Side-chain swaps in a minibinder against a TetR-like protein

The target is a tetracycline repressor-like C-terminal domain-containing protein from Actinomycetes. Its site is a mostly helical surface where hydrophobic side chains lie among arginines and glutamates.

Target sequence: MATLRRAAELFTHLVWAPAEHERPGLARLRAVCDAWARYLVEERETFPGGCLFATASIEFDARAGAVREEVARLLRVWRVRLAHDVRVAIGEGELAAGTDVEQVVFELNGIFLALNQQLQLFRDERAVERARRACERLLS

Starting minibinder, 64 residues: MTDVEKIAQEVVNSLDTSDPDAVAKEAVKVYEKYAKENGVNPDTAKSFMMQYEVYSQAMAILEA

Modelled complex:
């Protein structure tokens, strides 16, 4: 629990805090994506397997049920906050009115799962630019 | 912190479901209401951690 709390605090400090003063909607979504990519690179050796969210989404282990449950709770709140900014972006005309909010959130998380894997398993830093391009296409 | 417990109880009281996704959405929403009423910026990293704490406490109440 202390390690999980430490990881959550680090993630929010490094990913959410840099973006927290940006205008809600597209600007904040882009700032979050930039901070998230930077976090995955700079903190790639801080925890086994890299990003806590990537670790949780790959392995659900009954032996570590309480840890898994807390990671899932963090991810649910994280997804709600992302969905909020997607909805704001739609309401401001920054994303198309027919945009599927939950699909965008799903895809954003998928991009960063892929980035974590490419950095951790393949040590391929070219994935940073691939993730940035994917976010740009998704948020256009 | 007693504010987390009060807000989490309000989240539980406002729902007739224990679906974790619904509870998370409500925890974010109820905390935003609290933040606005008290001059707290709901968009900060600190508020994110508070929403997580509120959500975790609400789930604990429901599971008791």

Every structure and outcome here is computed, and none is measured. Each design is compared with the baseline, the best binder up to that point. Residues belong to the binder unless assigned to the target.

The first design, p.Asp21Thr in helix 2, is predicted to be strongly deleterious. Asp21 forms salt bridges with target Arg76 and Arg79, and with threonine the binder cannot be placed reliably. The lost negative charge is a likely cause.

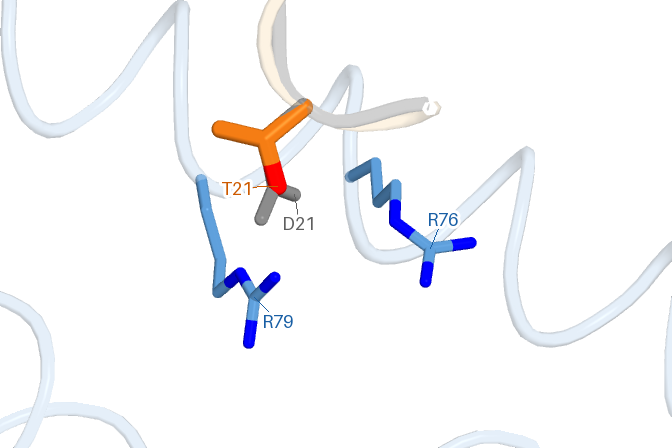
The p.Asp21Thr variant is laid onto the earlier pose, with the old side chain gray, the new one orange, and target Arg76 and Arg79 blue. Each close-up shows one of several predicted models, with close polar atoms joined by dashes; the text follows the consensus of the predictions, so the two can differ.

In helix 3, p.Glu63Leu is predicted to be neutral. Leucine gives up a salt bridge to target Arg73 and finds no lasting partner, so that bridge appears dispensable.

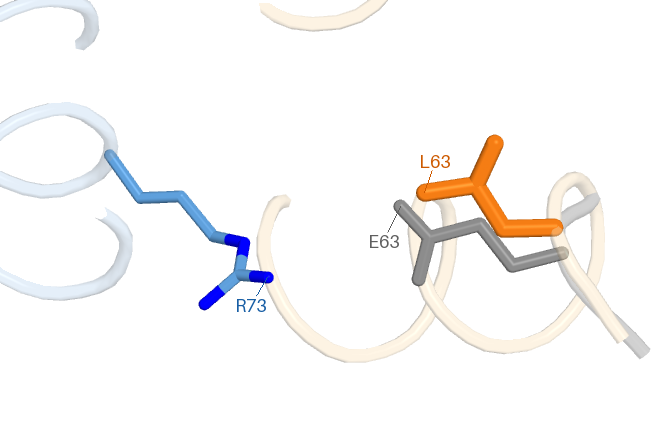
The p.Glu63Leu swap beside target Arg73.

Combining p.Glu10Asp, p.Lys25Glu and p.Glu53Asp, one in each helix, is computed to be highly unfavorable. The binder sits differently, position 53 loses its salt bridge to target Arg5, and position 25 grazes target Val77 instead of Val80. Position 10 has no stable contact either way. The cost cannot be assigned to one swap.

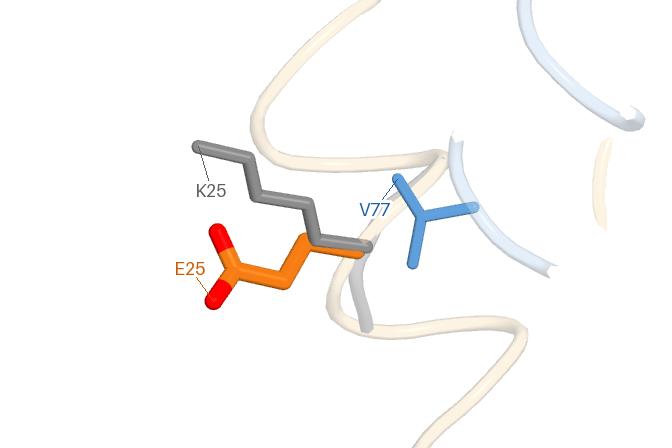
The p.Lys25Glu swap near target Val77, with the old binder laid onto the new pose.

The helix 3 swap p.Phe48Gln is predicted to be harmless, though no improvement. Phe48 rests against target Thr12, Val77, Trp78 and Arg81, and glutamine trades target Val77 for Trp16. Target Arg81 loses hydrogen bonds to Asp43 and Gln51 but gains salt bridges to Glu32 and Asp43, which may offset the missing ring.

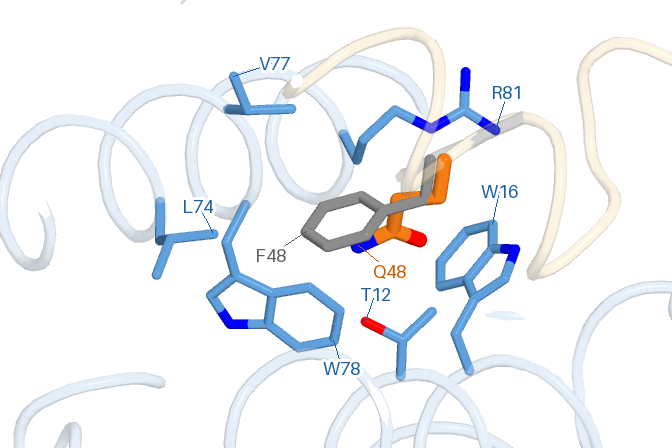
The p.Phe48Gln swap among target Thr12, Trp16, Val77, Trp78 and Arg81.

With p.Tyr55Trp, also in helix 3, the design is predicted to bind far worse. Tyrosine lies against target Arg73, Arg76 and Val77, whereas tryptophan yields no trustworthy complex. The larger ring may not fit.

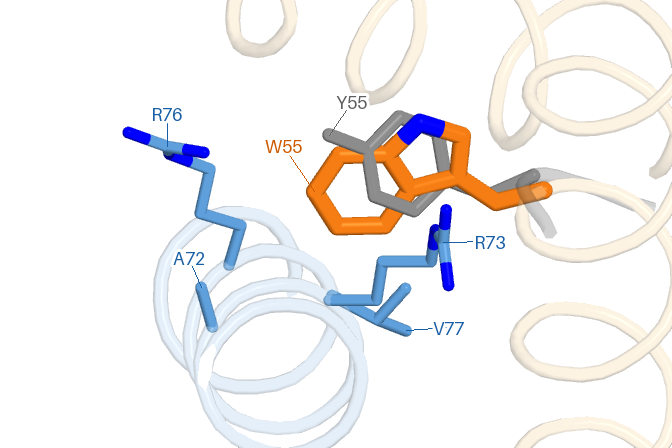
The p.Tyr55Trp swap beside target Arg73, Arg76 and Val77.

On the same helix, p.Met49Asp is predicted to be very harmful. Methionine covers target Ala8, Glu9 and Thr12. With aspartate the binder repositions, leaving the new carboxylate near target Glu102, a like charge. A short acid probably packs poorly in the original spot and is repelled by target Glu9.

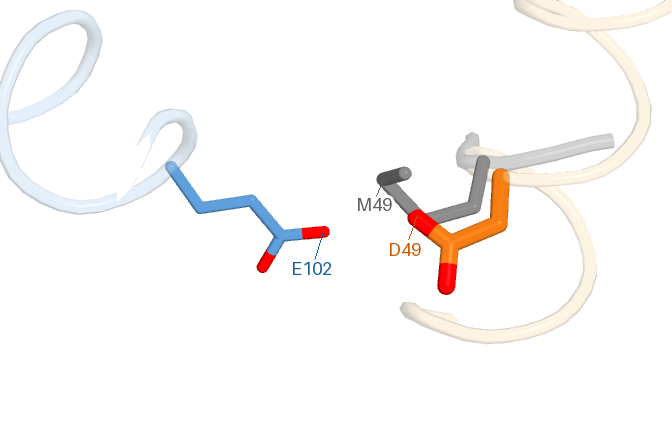
The p.Met49Asp swap near target Glu102, with the old binder laid onto the new pose.

Together, p.Thr44Tyr in the loop before helix 3 and p.Ala45Thr and p.Phe48Ser within that helix are computed to be strongly unfavorable. Tyr44 reaches beyond target Glu20 to target Trp16, Arg28 and Arg81, and Thr45 stays by target Ala17 and Glu20. Ser48 hydrogen-bonds to target Thr12 but abandons target Val77 and Trp78. Asp43 also loses its salt bridge to target Arg28 and its backbone hydrogen bonds with target Trp16 and Arg81. These losses apparently outweigh the gains.

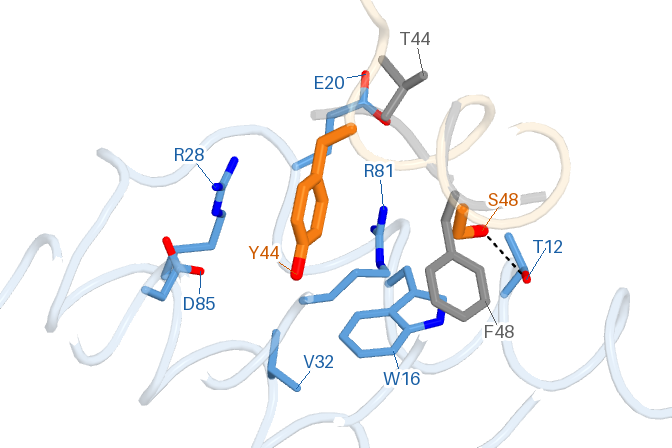
The p.Phe48Ser and p.Thr44Tyr swaps among target Thr12, Trp16, Glu20, Arg28 and Arg81.

A design carrying p.Asp43Thr, p.Ala45Ile and p.Ser56Arg is predicted to bind much worse. No dependable pose emerges. Threonine removes the charge paired with target Arg28, and arginine replaces a helix 3 serine bonded to target Glu70, but any of the three could be responsible.

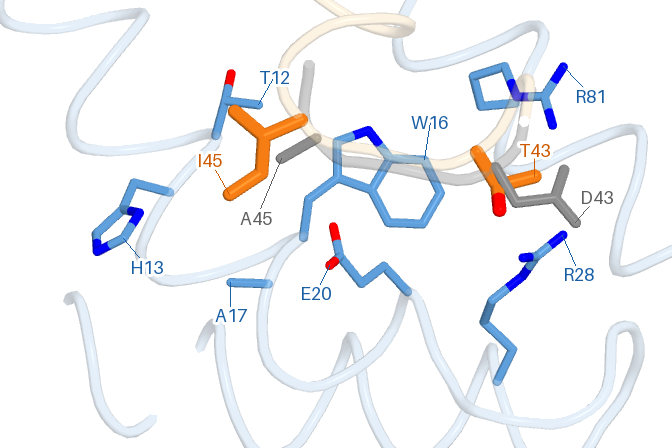
The p.Asp43Thr and p.Ala45Ile swaps near target Trp16, Ala17, Glu20 and Arg28.

On its own, p.Phe48Asp is predicted to be severely deleterious. The phenylalanine's packing gives way to an uncertain placement of the binder. Since glutamine is tolerated, the likely problem is burying a short, charged group beside target Val77 and Trp78.

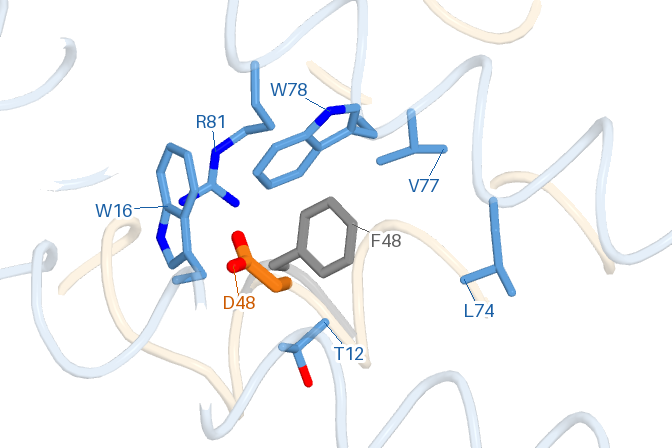
The p.Phe48Asp variant laid onto the earlier pose, among target Thr12, Val77, Trp78 and Arg81.

At the start of helix 3, p.Ala45His is predicted to be beneficial. Alanine touches target Ala17 and makes a backbone hydrogen bond with target Glu20. Histidine keeps both, adds a hydrogen bond to that glutamate, and lies against target Thr12, His13 and Trp16. Pro42 and Thr44 gain backbone hydrogen bonds with target Arg81. The polar ring seems to fill unused space, and this design becomes the baseline.

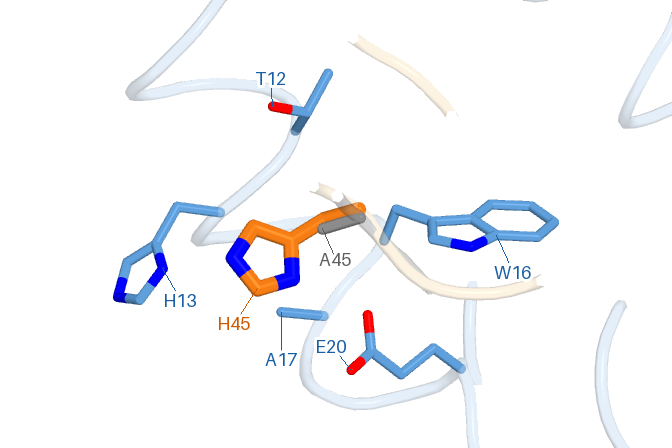
The p.Ala45His swap among target Thr12, His13, Trp16, Ala17 and Glu20.

Adding p.His45Asn, p.Phe48Lys and p.Met59Gln along helix 3 is computed to be very unfavorable. Both rings near target Thr12 are removed, as is a methionine touching target Arg73, and the binding mode becomes uncertain. Lysine in a hydrophobic patch beside target Arg81 is one plausible cause.

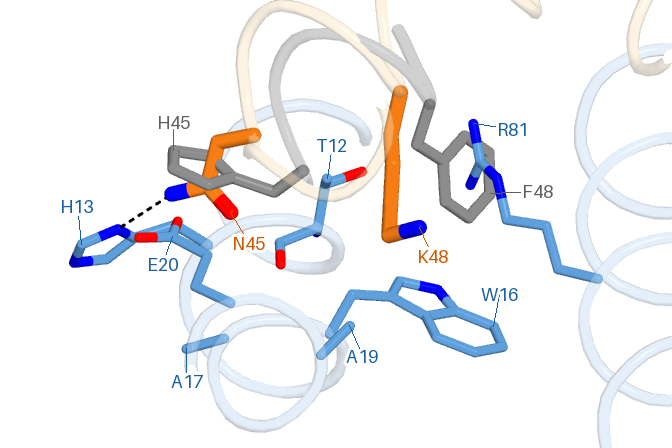
The p.His45Asn and p.Phe48Lys swaps near target Thr12, Trp16, Glu20 and Arg81.

The set p.Ala24Val, p.Ser56Thr and p.Glu63Met is predicted to be helpful. In helix 2, Ala24 only brushes target Arg76 and Val80, while valine nestles against both and target Val77. Thr56 moves its hydrogen bond from target Glu70 to target Arg73 and leans on that arginine. Met63 has no lasting contact, shedding both a bridge to target Arg73 and a like-charge approach to target Glu69. Closer packing and less repulsion may both contribute, and all three swaps enter the baseline.

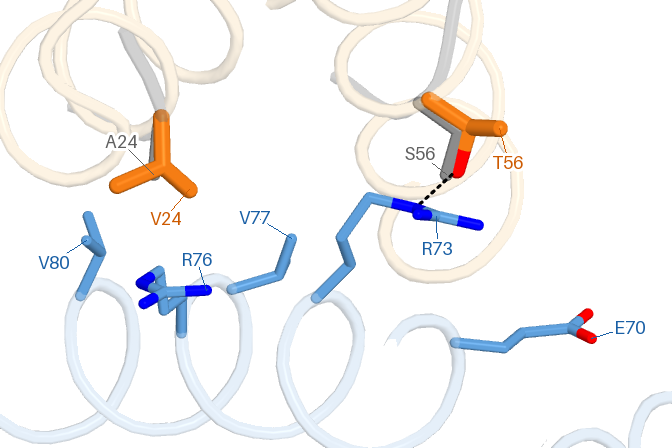
The p.Ala24Val and p.Ser56Thr swaps with target Glu70, Arg73, Arg76, Val77 and Val80.

With p.Pro20Phe, p.Asp43Met and p.Phe48Trp, the design is predicted to bind far worse. Pro20 in helix 2 normally meets target Arg76, Asp43 pairs with target Arg28, and Phe48 occupies the hydrophobic patch. Added bulk or lost charge could matter, but there is no reliable pose to tell them apart.

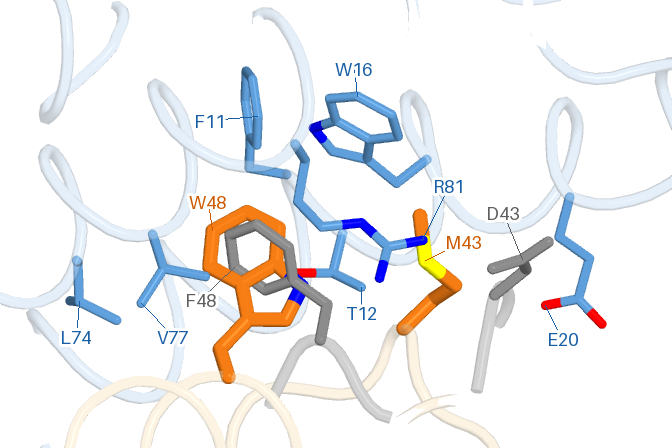
The p.Phe48Trp and p.Asp43Met swaps near target Thr12, Trp16, Val77 and Arg81.

Taken alone, p.Glu53Asp is predicted to be neutral. The shorter acid still reaches target Arg5, while target Arg81 exchanges its backbone bonds with the loop for salt bridges to Glu32 and Asp43. The earlier setback involving this swap may therefore reflect its companions, although the baseline has since changed.

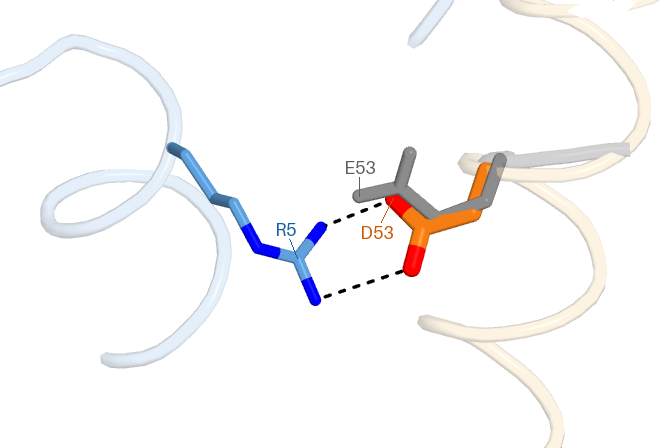
The p.Glu53Asp swap beside target Arg5.

Introducing p.Glu32Asn, p.Tyr34Trp and p.Tyr55His is computed to be favorable. His55 preserves tyrosine's packing against target Arg73, Arg76 and Val77 and adds a hydrogen bond to target Arg76, while Phe48 gains contact with target Trp16. Positions 32 and 34 in helix 2 have no persistent target contact before or after. The compact histidine offers the most visible explanation, but its effect is not isolated. All three are carried forward.

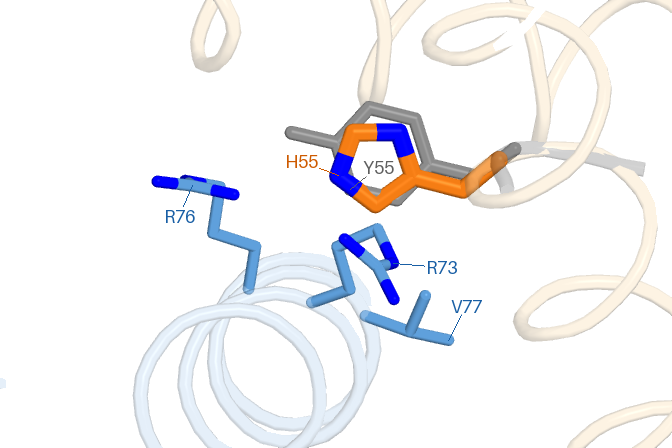
The p.Tyr55His swap beside target Arg73, Arg76 and Val77.

In helix 3, p.Tyr52Phe is predicted to bind about as well as the baseline, which stays unchanged. The ring remains against target Glu70, Arg73 and Leu74 without its hydrogen bond to the glutamate, suggesting that the hydroxyl adds little.

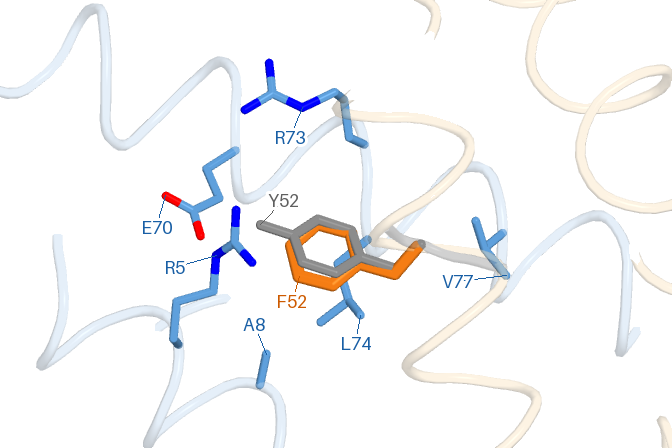
The p.Tyr52Phe swap among target Glu70, Arg73 and Leu74.

The helix 2 swap p.Val28Tyr is predicted to be harmful. Tyrosine keeps valine's contact with target Val80 and reaches target His84, but His55 loses its hydrogen bond to target Arg76. The extra bulk may disturb the neighboring fit.

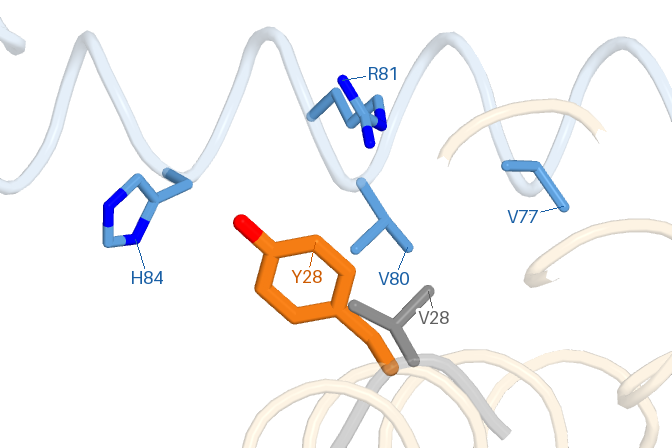
The p.Val28Tyr swap near target Val80 and His84.

Jointly, p.Pro42Gln, p.His45Asn and p.Thr56Asp are predicted to be strongly deleterious. Gln42 retains the loop's backbone bond with target Arg81. Asn45 gains a hydrogen bond to target Thr12 but loses target His13, Trp16 and the side-chain bond to target Glu20. Asp56 bridges to target Arg73 yet sits near the like charge of target Glu70, and His55 loses its bond to target Arg76. Reduced packing and repulsion probably share the blame.

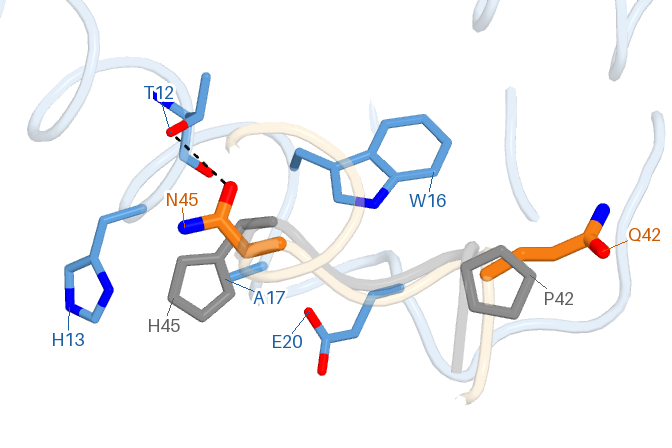
The p.His45Asn and p.Pro42Gln swaps with target Thr12, His13, Trp16, Ala17 and Glu20.

The best design overall carries p.Ala24Val, p.Glu32Asn, p.Tyr34Trp, p.Ala45His, p.Tyr55His, p.Ser56Thr and p.Glu63Met. It is predicted to bind far better than the start, with a confidently modelled interface.

Final sequence: MTDVEKIAQEVVNSLDTSDPDAVVKEAVKVYNKWAKENGVNPDTHKSFMMQYEVHTQAMAILMA

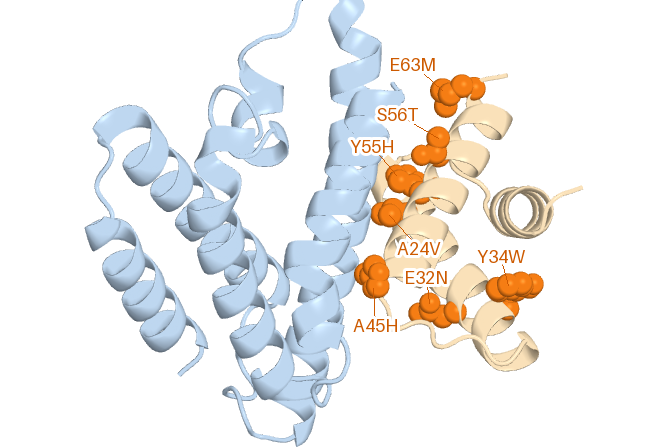
The final complex, with the target pale blue, the binder pale orange and side chains changed from the start as orange spheres.

The predictions favor an interface carried by helix 3, with support from helix 2 and the loop between them. Histidine at 45 is the one individually demonstrated gain, combining packing with hydrogen bonds to target Glu20. Position 48 suits an uncharged side chain long enough to pack, such as phenylalanine or glutamine, 49 suits methionine, and 52 takes tyrosine or phenylalanine. Acids at 21, 43 and 53 meet target arginines, while the one at 63 is expendable. Compact Val24, His55 and Thr56 are favored, though only as members of combinations. The predictions argue against aspartate at 48 or 49, against trading Asp21 for threonine, and against the extra bulk of tryptophan at 55 or tyrosine at 28.